Reading an interface on a WYL domain, one mutation at a time

The target is a WYL domain-containing protein from Actinomycetes, and the sequence shown may be only one domain of it.

Target sequence: MRWVIDAVAKVTIDAPVDGLEPIDSPVVNIGVLGELARACLLGRRVEFKHSQRNGATKDRRVDPLAMVNTVRRWYLVAFDVDTDDWQTYRVDRISDVAVSQMPIRSHTFPGPSVDEWVTRQLSAGWQQVTATVRVHATVDTVQRWVAPAWGAIEQETTRTTIVHAGAESYESIARWLLLLQADIEVLEPNELRTAFVHVAQQAARAAQPG

Starting binder, a 65-residue minibinder: SANSREYLLGKGYGPDVAELLRKPNPSTPEERAELIKAVDAALKEYPDDPELNVFLEVYRAYLEQ

Structure prediction before any mutation:
């Protein structure tokens, strides 16, 4: 029983998700998920085709470590034997999986944990802007919403927390912060104040008749 | 043949597990709930089969999204 659980790392990102679940989330083939999970369980080398952002595919040979599930996506964490480095692959971009009879090699994993490492890899592409705010809530309350990928928190007083947030836009930061359902003071920058005004105007329009 | 469902079907599990492995992905909340029940029942029927269990645990997580 424990071995089955250890073969599949289930990770929930502890950050709020903008809005409702996406209607058009990429469909992952359960057969592909199952084959990759079995390769992790058995400690076997895997070959597959990986679709890149430009539409090109590339053949990969990897020693799989773990499967990671976030709210919206599945990832394979594996050592790429051709590039000699650890990689995180989106499973929805994986096809033509072949599980080898060859056992994996021993590799040193660079991070403190798989879930933390994957979270950092994913956040690097989406923190285009940063902001600092005061939240009128305890650090423990705020901590449930802020993952390391989104920024840092620090206790200011027993009743207030400072949040150093990052996202792809100030509007995304504003919408995310409103999910905390606490009073917020923008410390910097002014662009976040403007984003809050824009979000408030959008909300006011939604409330209007006709 | 590299598909995990086909691999597991070839191992000759009982009829409830075989049926589960043949079912398409659910399209309704009711179908999803029935599949989760079937997965939980299969985990009870075969508690010591690592290859089936890793598939079932992944499928259960997939169904809960």

Structures and outcomes alike are computed, not measured: a prediction model's judgment of the interface, rather than a laboratory assay, decides how each round is described.

The first round makes the mutation A2D in the loop that leads into the binder's helix 1. In the starting design, A2 makes only slight contact with the target's E35 and V97. With aspartate here, the binder is predicted to bind better, and A2D becomes part of the current lead. D2 itself only grazes the target's G31. Elsewhere, binder E51 loses its salt bridge with target R38 and packs against L41 instead, while binder Y62 loses its hydrogen bond to the backbone of V28. These contacts do not explain the gain.

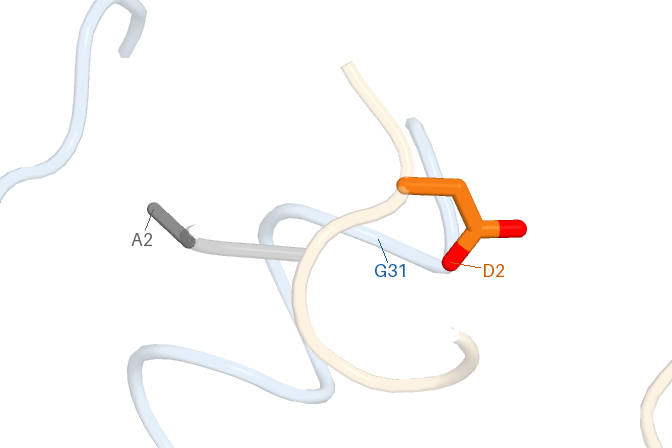
A2D in close-up beside target residue G31, with the old side chain in gray, the new one in orange and the target in blue. Only one of the repeated predictions is pictured each time, with dashes for its possible hydrogen bonds; the discussion ignores those that don't recur across predictions.

The next round turns to helix 4 of the binder, where V54 packs against the target's A37 and L41. The mutation is V54M, which exchanges a compact apolar side chain for a longer, flexible one. It is predicted to destabilize the complex by a wide margin, so V54 stays. The model gives no reliable placement for M54. Since both side chains are apolar, size is the likelier problem: the space beside A37 and L41 may not admit the longer chain.

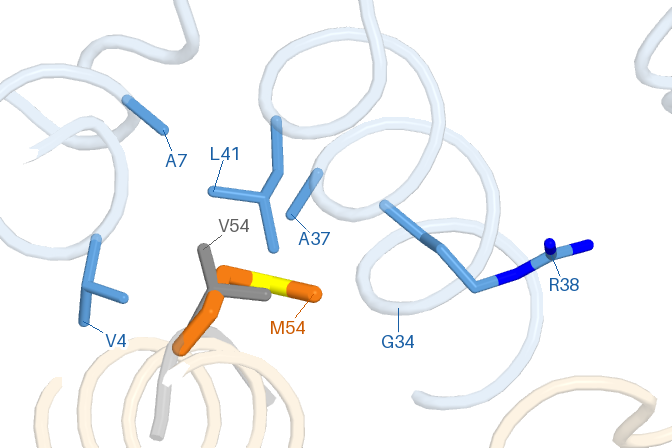
V54M in close-up, with target residues A37, R38 and L41 among those drawn.

One position along helix 4, F55 lies against the target's I30 and G34. The mutation F55D replaces its aromatic ring with a short, negatively charged side chain. Predicted binding is much weaker, and the current lead keeps F55. D55 cannot be placed with confidence, so there are no new contacts to read. A plausible reason is that a charged group is a poor substitute for an apolar ring against isoleucine.

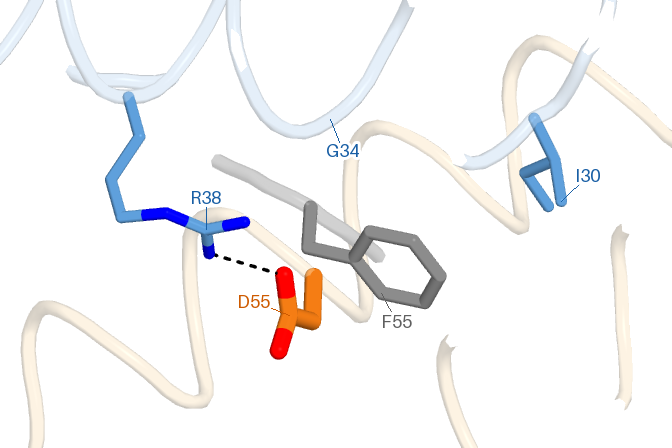
F55D in close-up, with target residues I30, G34 and R38.

Two mutations come together in the following round, Y7H + Q65M. Binder Y7, in helix 1, packs against the target's R38. Binder Q65, at the end of the chain, hydrogen-bonds with N69 and W74 and also with the backbone of T70. The pair leaves predicted affinity essentially unchanged, and neither mutation is carried forward. H7 makes only light contact with R38, while M65 gives up the hydrogen bonds and packs against W74. That apolar contact may make up for the lost polar ones, though the pair cannot show what either mutation does alone.

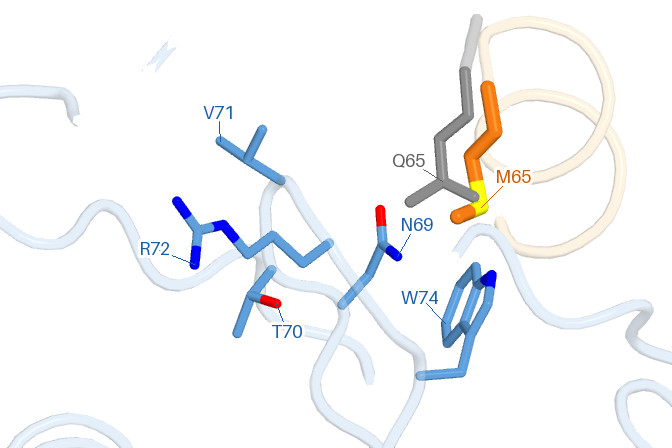
Q65M in close-up, with target residues N69, T70 and W74 among those drawn.

Another pair follows, N3K + A61Q. Binder N3, in helix 1, packs against the target's E35; binder A61, in helix 4, packs against W74. Together the mutations outperform the current lead in silico, and both are carried forward. K3 stays against E35 and adds a hydrogen bond to the backbone of V97. Q61 keeps its contact with W74 and gains a hydrogen bond with N69. Lysine's positive charge probably suits the neighboring glutamate, and glutamine offers polar groups that alanine lacks, but the share each mutation has in the gain is unknown.

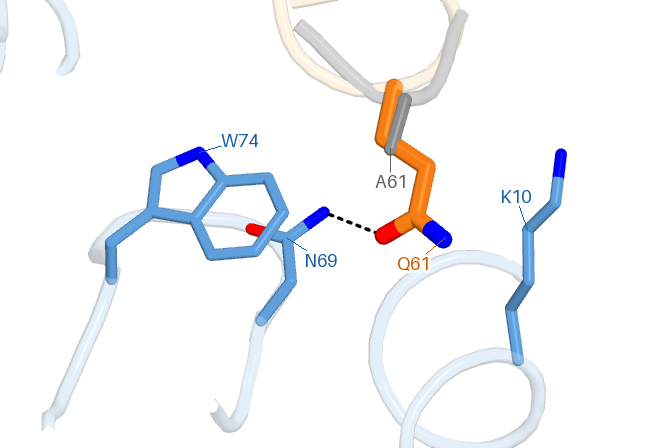
A61Q in close-up, with target residues K10, N69 and W74.

The mutation E30A, in helix 3 of the binder, removes a negatively charged side chain that has no steady contact with the target. Predicted affinity neither rises nor falls appreciably, and E30 stays in the current lead. A30 has no steady contact either. The likely reading is simple: this position lies outside the working interface, so its charge matters little to the prediction.

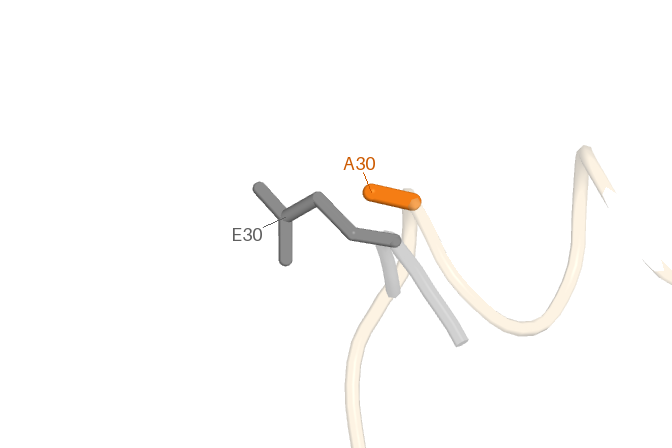
E30A in close-up, where no target residue is near enough to be drawn.

Back in helix 4, V58 packs against the target's L33 and W74. The mutation V58S puts a small polar side chain in place of the branched apolar one. The variant underperforms the current lead in silico by a large margin, and V58 is retained. S58 has no dependable modelled position. The loss probably reflects polarity, because a hydroxyl group is a weak replacement for an apolar side chain next to leucine and tryptophan.

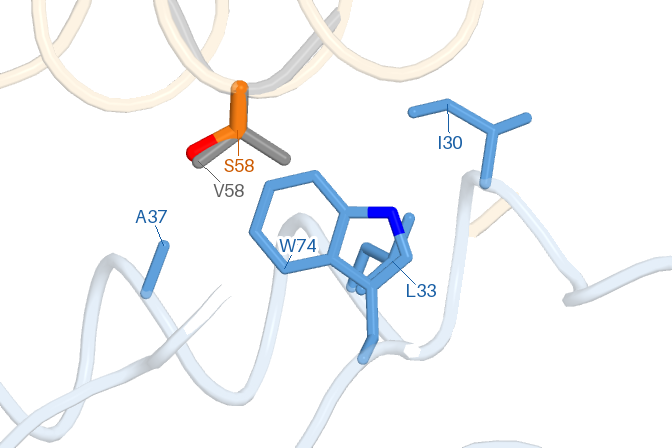
V58S in close-up, laid onto the earlier design's pose, with target residues I30, L33, A37 and W74.

The next round joins D2L + F55G. In the current lead, binder D2 packs against the target's G31, and binder F55 packs against I30 and G34. One mutation swaps a charged side chain for an apolar one; the other removes a side chain altogether. The double mutant is predicted to bind far worse, and the current lead stands. Neither L2 nor G55 can be positioned reliably. Losing the whole aromatic ring at 55 is a likely contributor, but the effect of D2L cannot be separated from it.

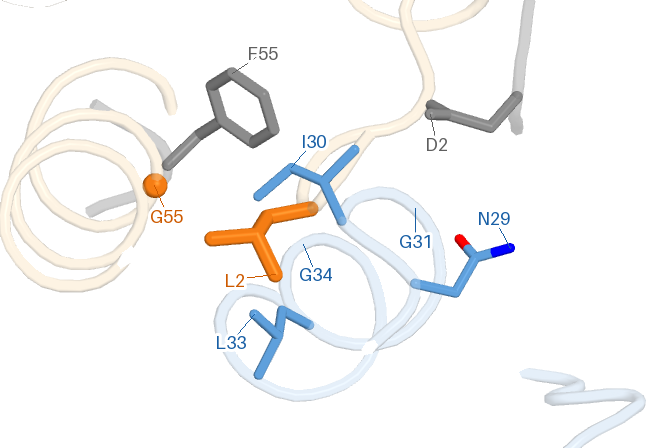
D2L + F55G in close-up, laid onto the earlier design's pose, with target residues I30, G31, L33 and G34 among those drawn.

S4D + F55L also changes two places at once. Binder S4, in helix 1, packs against the target's G34 and E35, and its backbone hydrogen-bonds with E35. F55 again covers I30 and G34. Predicted binding is much weaker with the pair, so both original residues remain. The model has no trustworthy pose for D4 or L55. An aspartate close to E35 would bring two negative charges together, which may hurt; whether leucine alone could serve at 55 stays open.

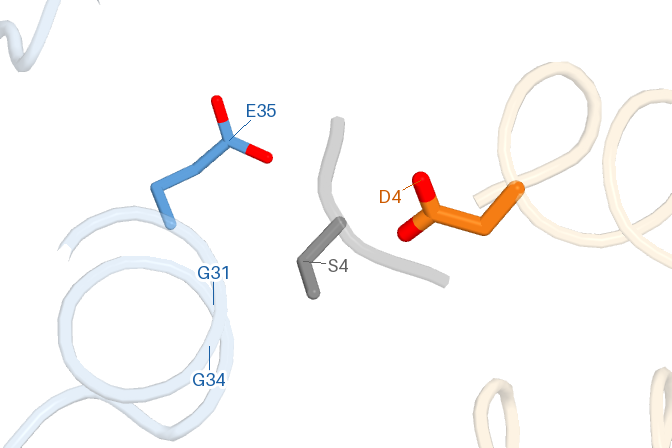
S4D in close-up, laid onto the earlier design's pose, with target residues G31, G34 and E35.

Position 55 changes once more, now alongside 61, in F55H + Q61L. F55 packs against the target's I30 and G34, while Q61 hydrogen-bonds with N69 and packs against W74. This combination is predicted to destabilize the complex strongly, and it is not adopted. H55 only brushes G34 and no longer packs against I30. L61 still packs against W74 but cannot keep the hydrogen bond with N69, having no polar group in its side chain. Both losses may count, and the round does not divide the blame.

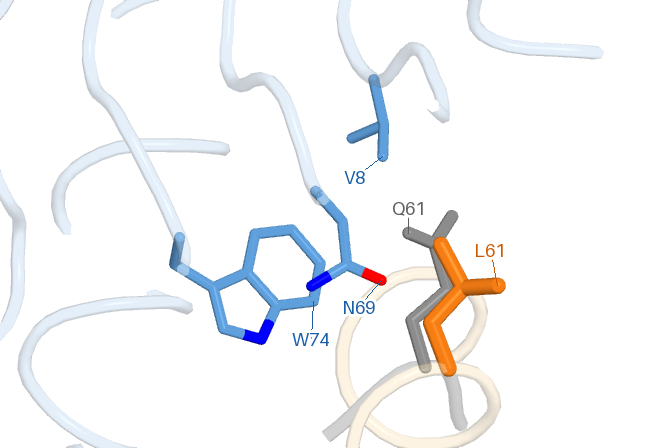
Q61L in close-up, with target residues V8, N69 and W74.

R32K is a conservative mutation in helix 3, one positive side chain for another, at a position without steady target contact. It brings no clear change in predicted affinity, and R32 is kept. K32 does not reach the target either. Small contacts appear elsewhere, with binder N53 against W3 and binder E57 against V4 and V8, yet they come with no predicted benefit. Keeping the charge at a position away from the interface is probably close to neutral.

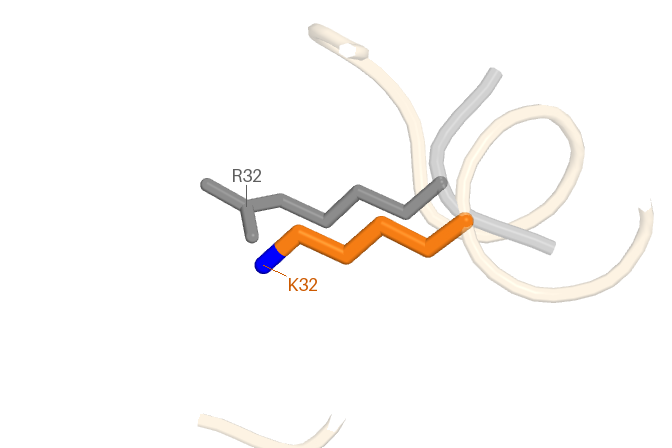
R32K in close-up, where no target residue is near enough to be drawn.

Near the end of helix 4, binder Y62 packs against the target's I30 and L33. The mutation Y62W replaces one aromatic side chain with a larger one. Predicted affinity increases, and W62 enters the current lead. It still packs against I30 and L33, and its side chain now hydrogen-bonds with the backbone of V28. The likely advantage is that tryptophan combines a broad apolar surface with a polar NH group, so it can serve both kinds of contact.

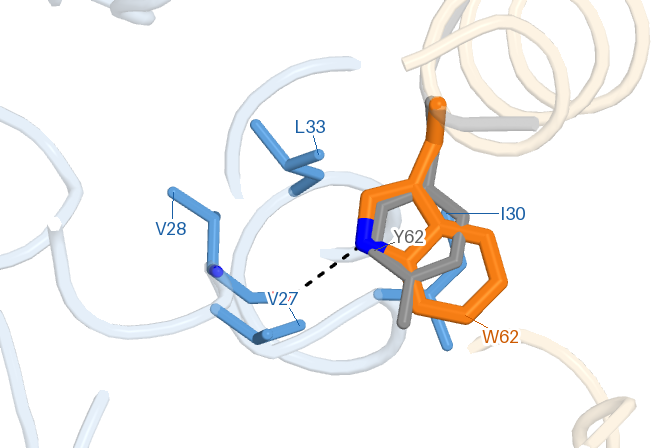
Y62W in close-up, with target residues V27, V28, I30 and L33.

E45Q neutralizes a negative side chain in helix 3 that has no steady contact with the target. The variant performs about as well as the current lead in silico, and E45 stays. Q45 makes no steady contact itself. Binder P50 and N53 now pack against W3, and binder E57 against V8, again without a predicted gain. Distance from the target is the probable reason that losing this charge matters so little.

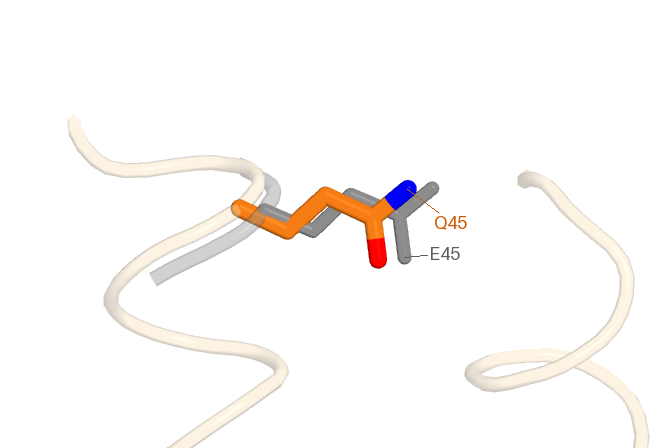
E45Q in close-up, where no target residue is near enough to be drawn.

At the start of helix 4, the round P50V + E51D alters two neighbors. Binder P50 packs against the target's L41, and binder E51 against L41 and L42. With both changed, the complex is predicted to be much less stable, and the current lead is unaltered. V50 still packs against L41 and adds W3, but D51 has only a faint contact with L41, and binder D2 loses its packing against G31. Aspartate's shorter side chain may explain the weaker contact at 51; the round cannot say which mutation does the damage.

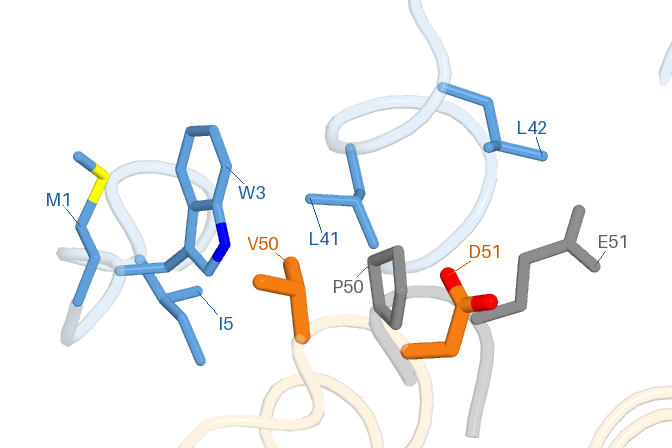
P50V + E51D in close-up, with target residues W3, L41 and L42 among those drawn.

F55K tests the opposite charge at 55, where phenylalanine packs against the target's I30 and G34. On its own, this mutation makes predicted binding much weaker, and F55 remains. K55 has no reliable placement. Because aspartate alone also fails here, the sign of the charge seems to matter less than the loss of the apolar ring.

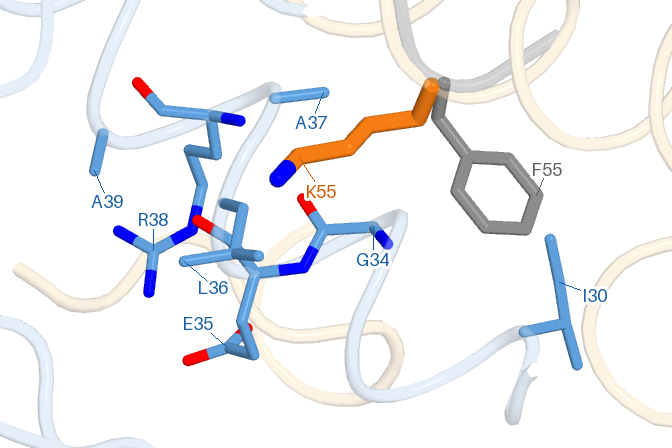
F55K in close-up, laid onto the earlier design's pose, with target residues I30, G34, E35 and R38 among those drawn.

V54E + Y59R places two charged side chains on helix 4. Binder V54 packs against the target's A37 and L41, and binder Y59 against I30. The pair is predicted to bind far worse than the current lead and is set aside. Neither E54 nor R59 can be placed with confidence. Charge beside these apolar target residues is a likely cause, although the separate effects remain unknown.

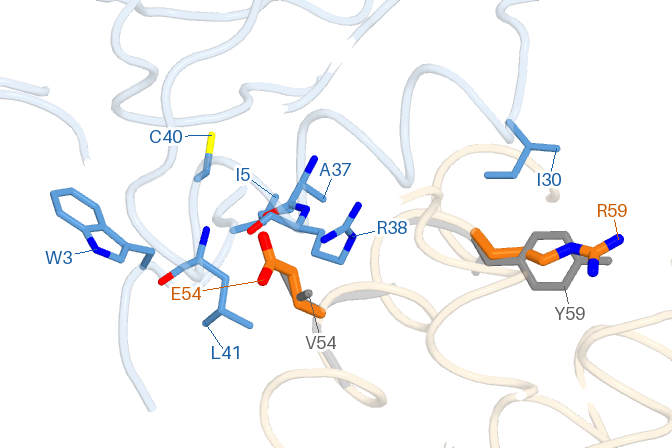
V54E + Y59R in close-up, laid onto the earlier design's pose, with target residues I30, A37, R38 and L41 among those drawn.

The best design overall is therefore the current lead that carries A2D, N3K, A61Q and Y62W. It is predicted to bind far better than the starting binder, and its modelled interface is confident, though whether it binds in reality is unknown.

Final binder: SDKSREYLLGKGYGPDVAELLRKPNPSTPEERAELIKAVDAALKEYPDDPELNVFLEVYRQWLEQ

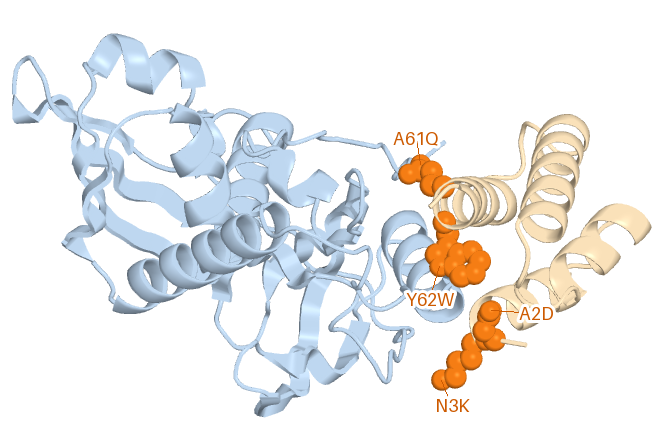
The whole final complex, with the target in pale blue, the binder in pale orange and the side chains that differ from the start as orange spheres.

What this target wants, as far as the predictions go, is a mostly apolar face on helix 4 set against its own helix residues I30, L33, A37 and L41. At 54, they favor compact valine: longer methionine fails alone, and glutamate fails in a pair. At 55, they favor phenylalanine. Either charge fails there alone, while glycine, leucine and histidine fail only in company, so those three are less certain. At 58, valine is favored over polar serine. Y59 is best kept against I30, though the case against arginine rests on a double mutant.

Around that core, polar groups help where they have partners. Tryptophan at 62 has the clearest support, covering I30 and L33 while reaching the backbone of V28. Glutamine at 61 can serve both N69 and W74, and lysine at 3 sits well beside E35, but their gain is shared. Aspartate at 2 is favored over alanine without a clear explanation from its contacts. S4, P50 and E51 are prudent to keep, since changes there fail only in pairs. Positions 7 and 65 appear more tolerant, again judged together, and the single changes tried at 30, 32 and 45, away from the target, make little predicted difference. Above all, the predictions advise against putting charge at 55, or polarity at 58, where the target offers apolar surface.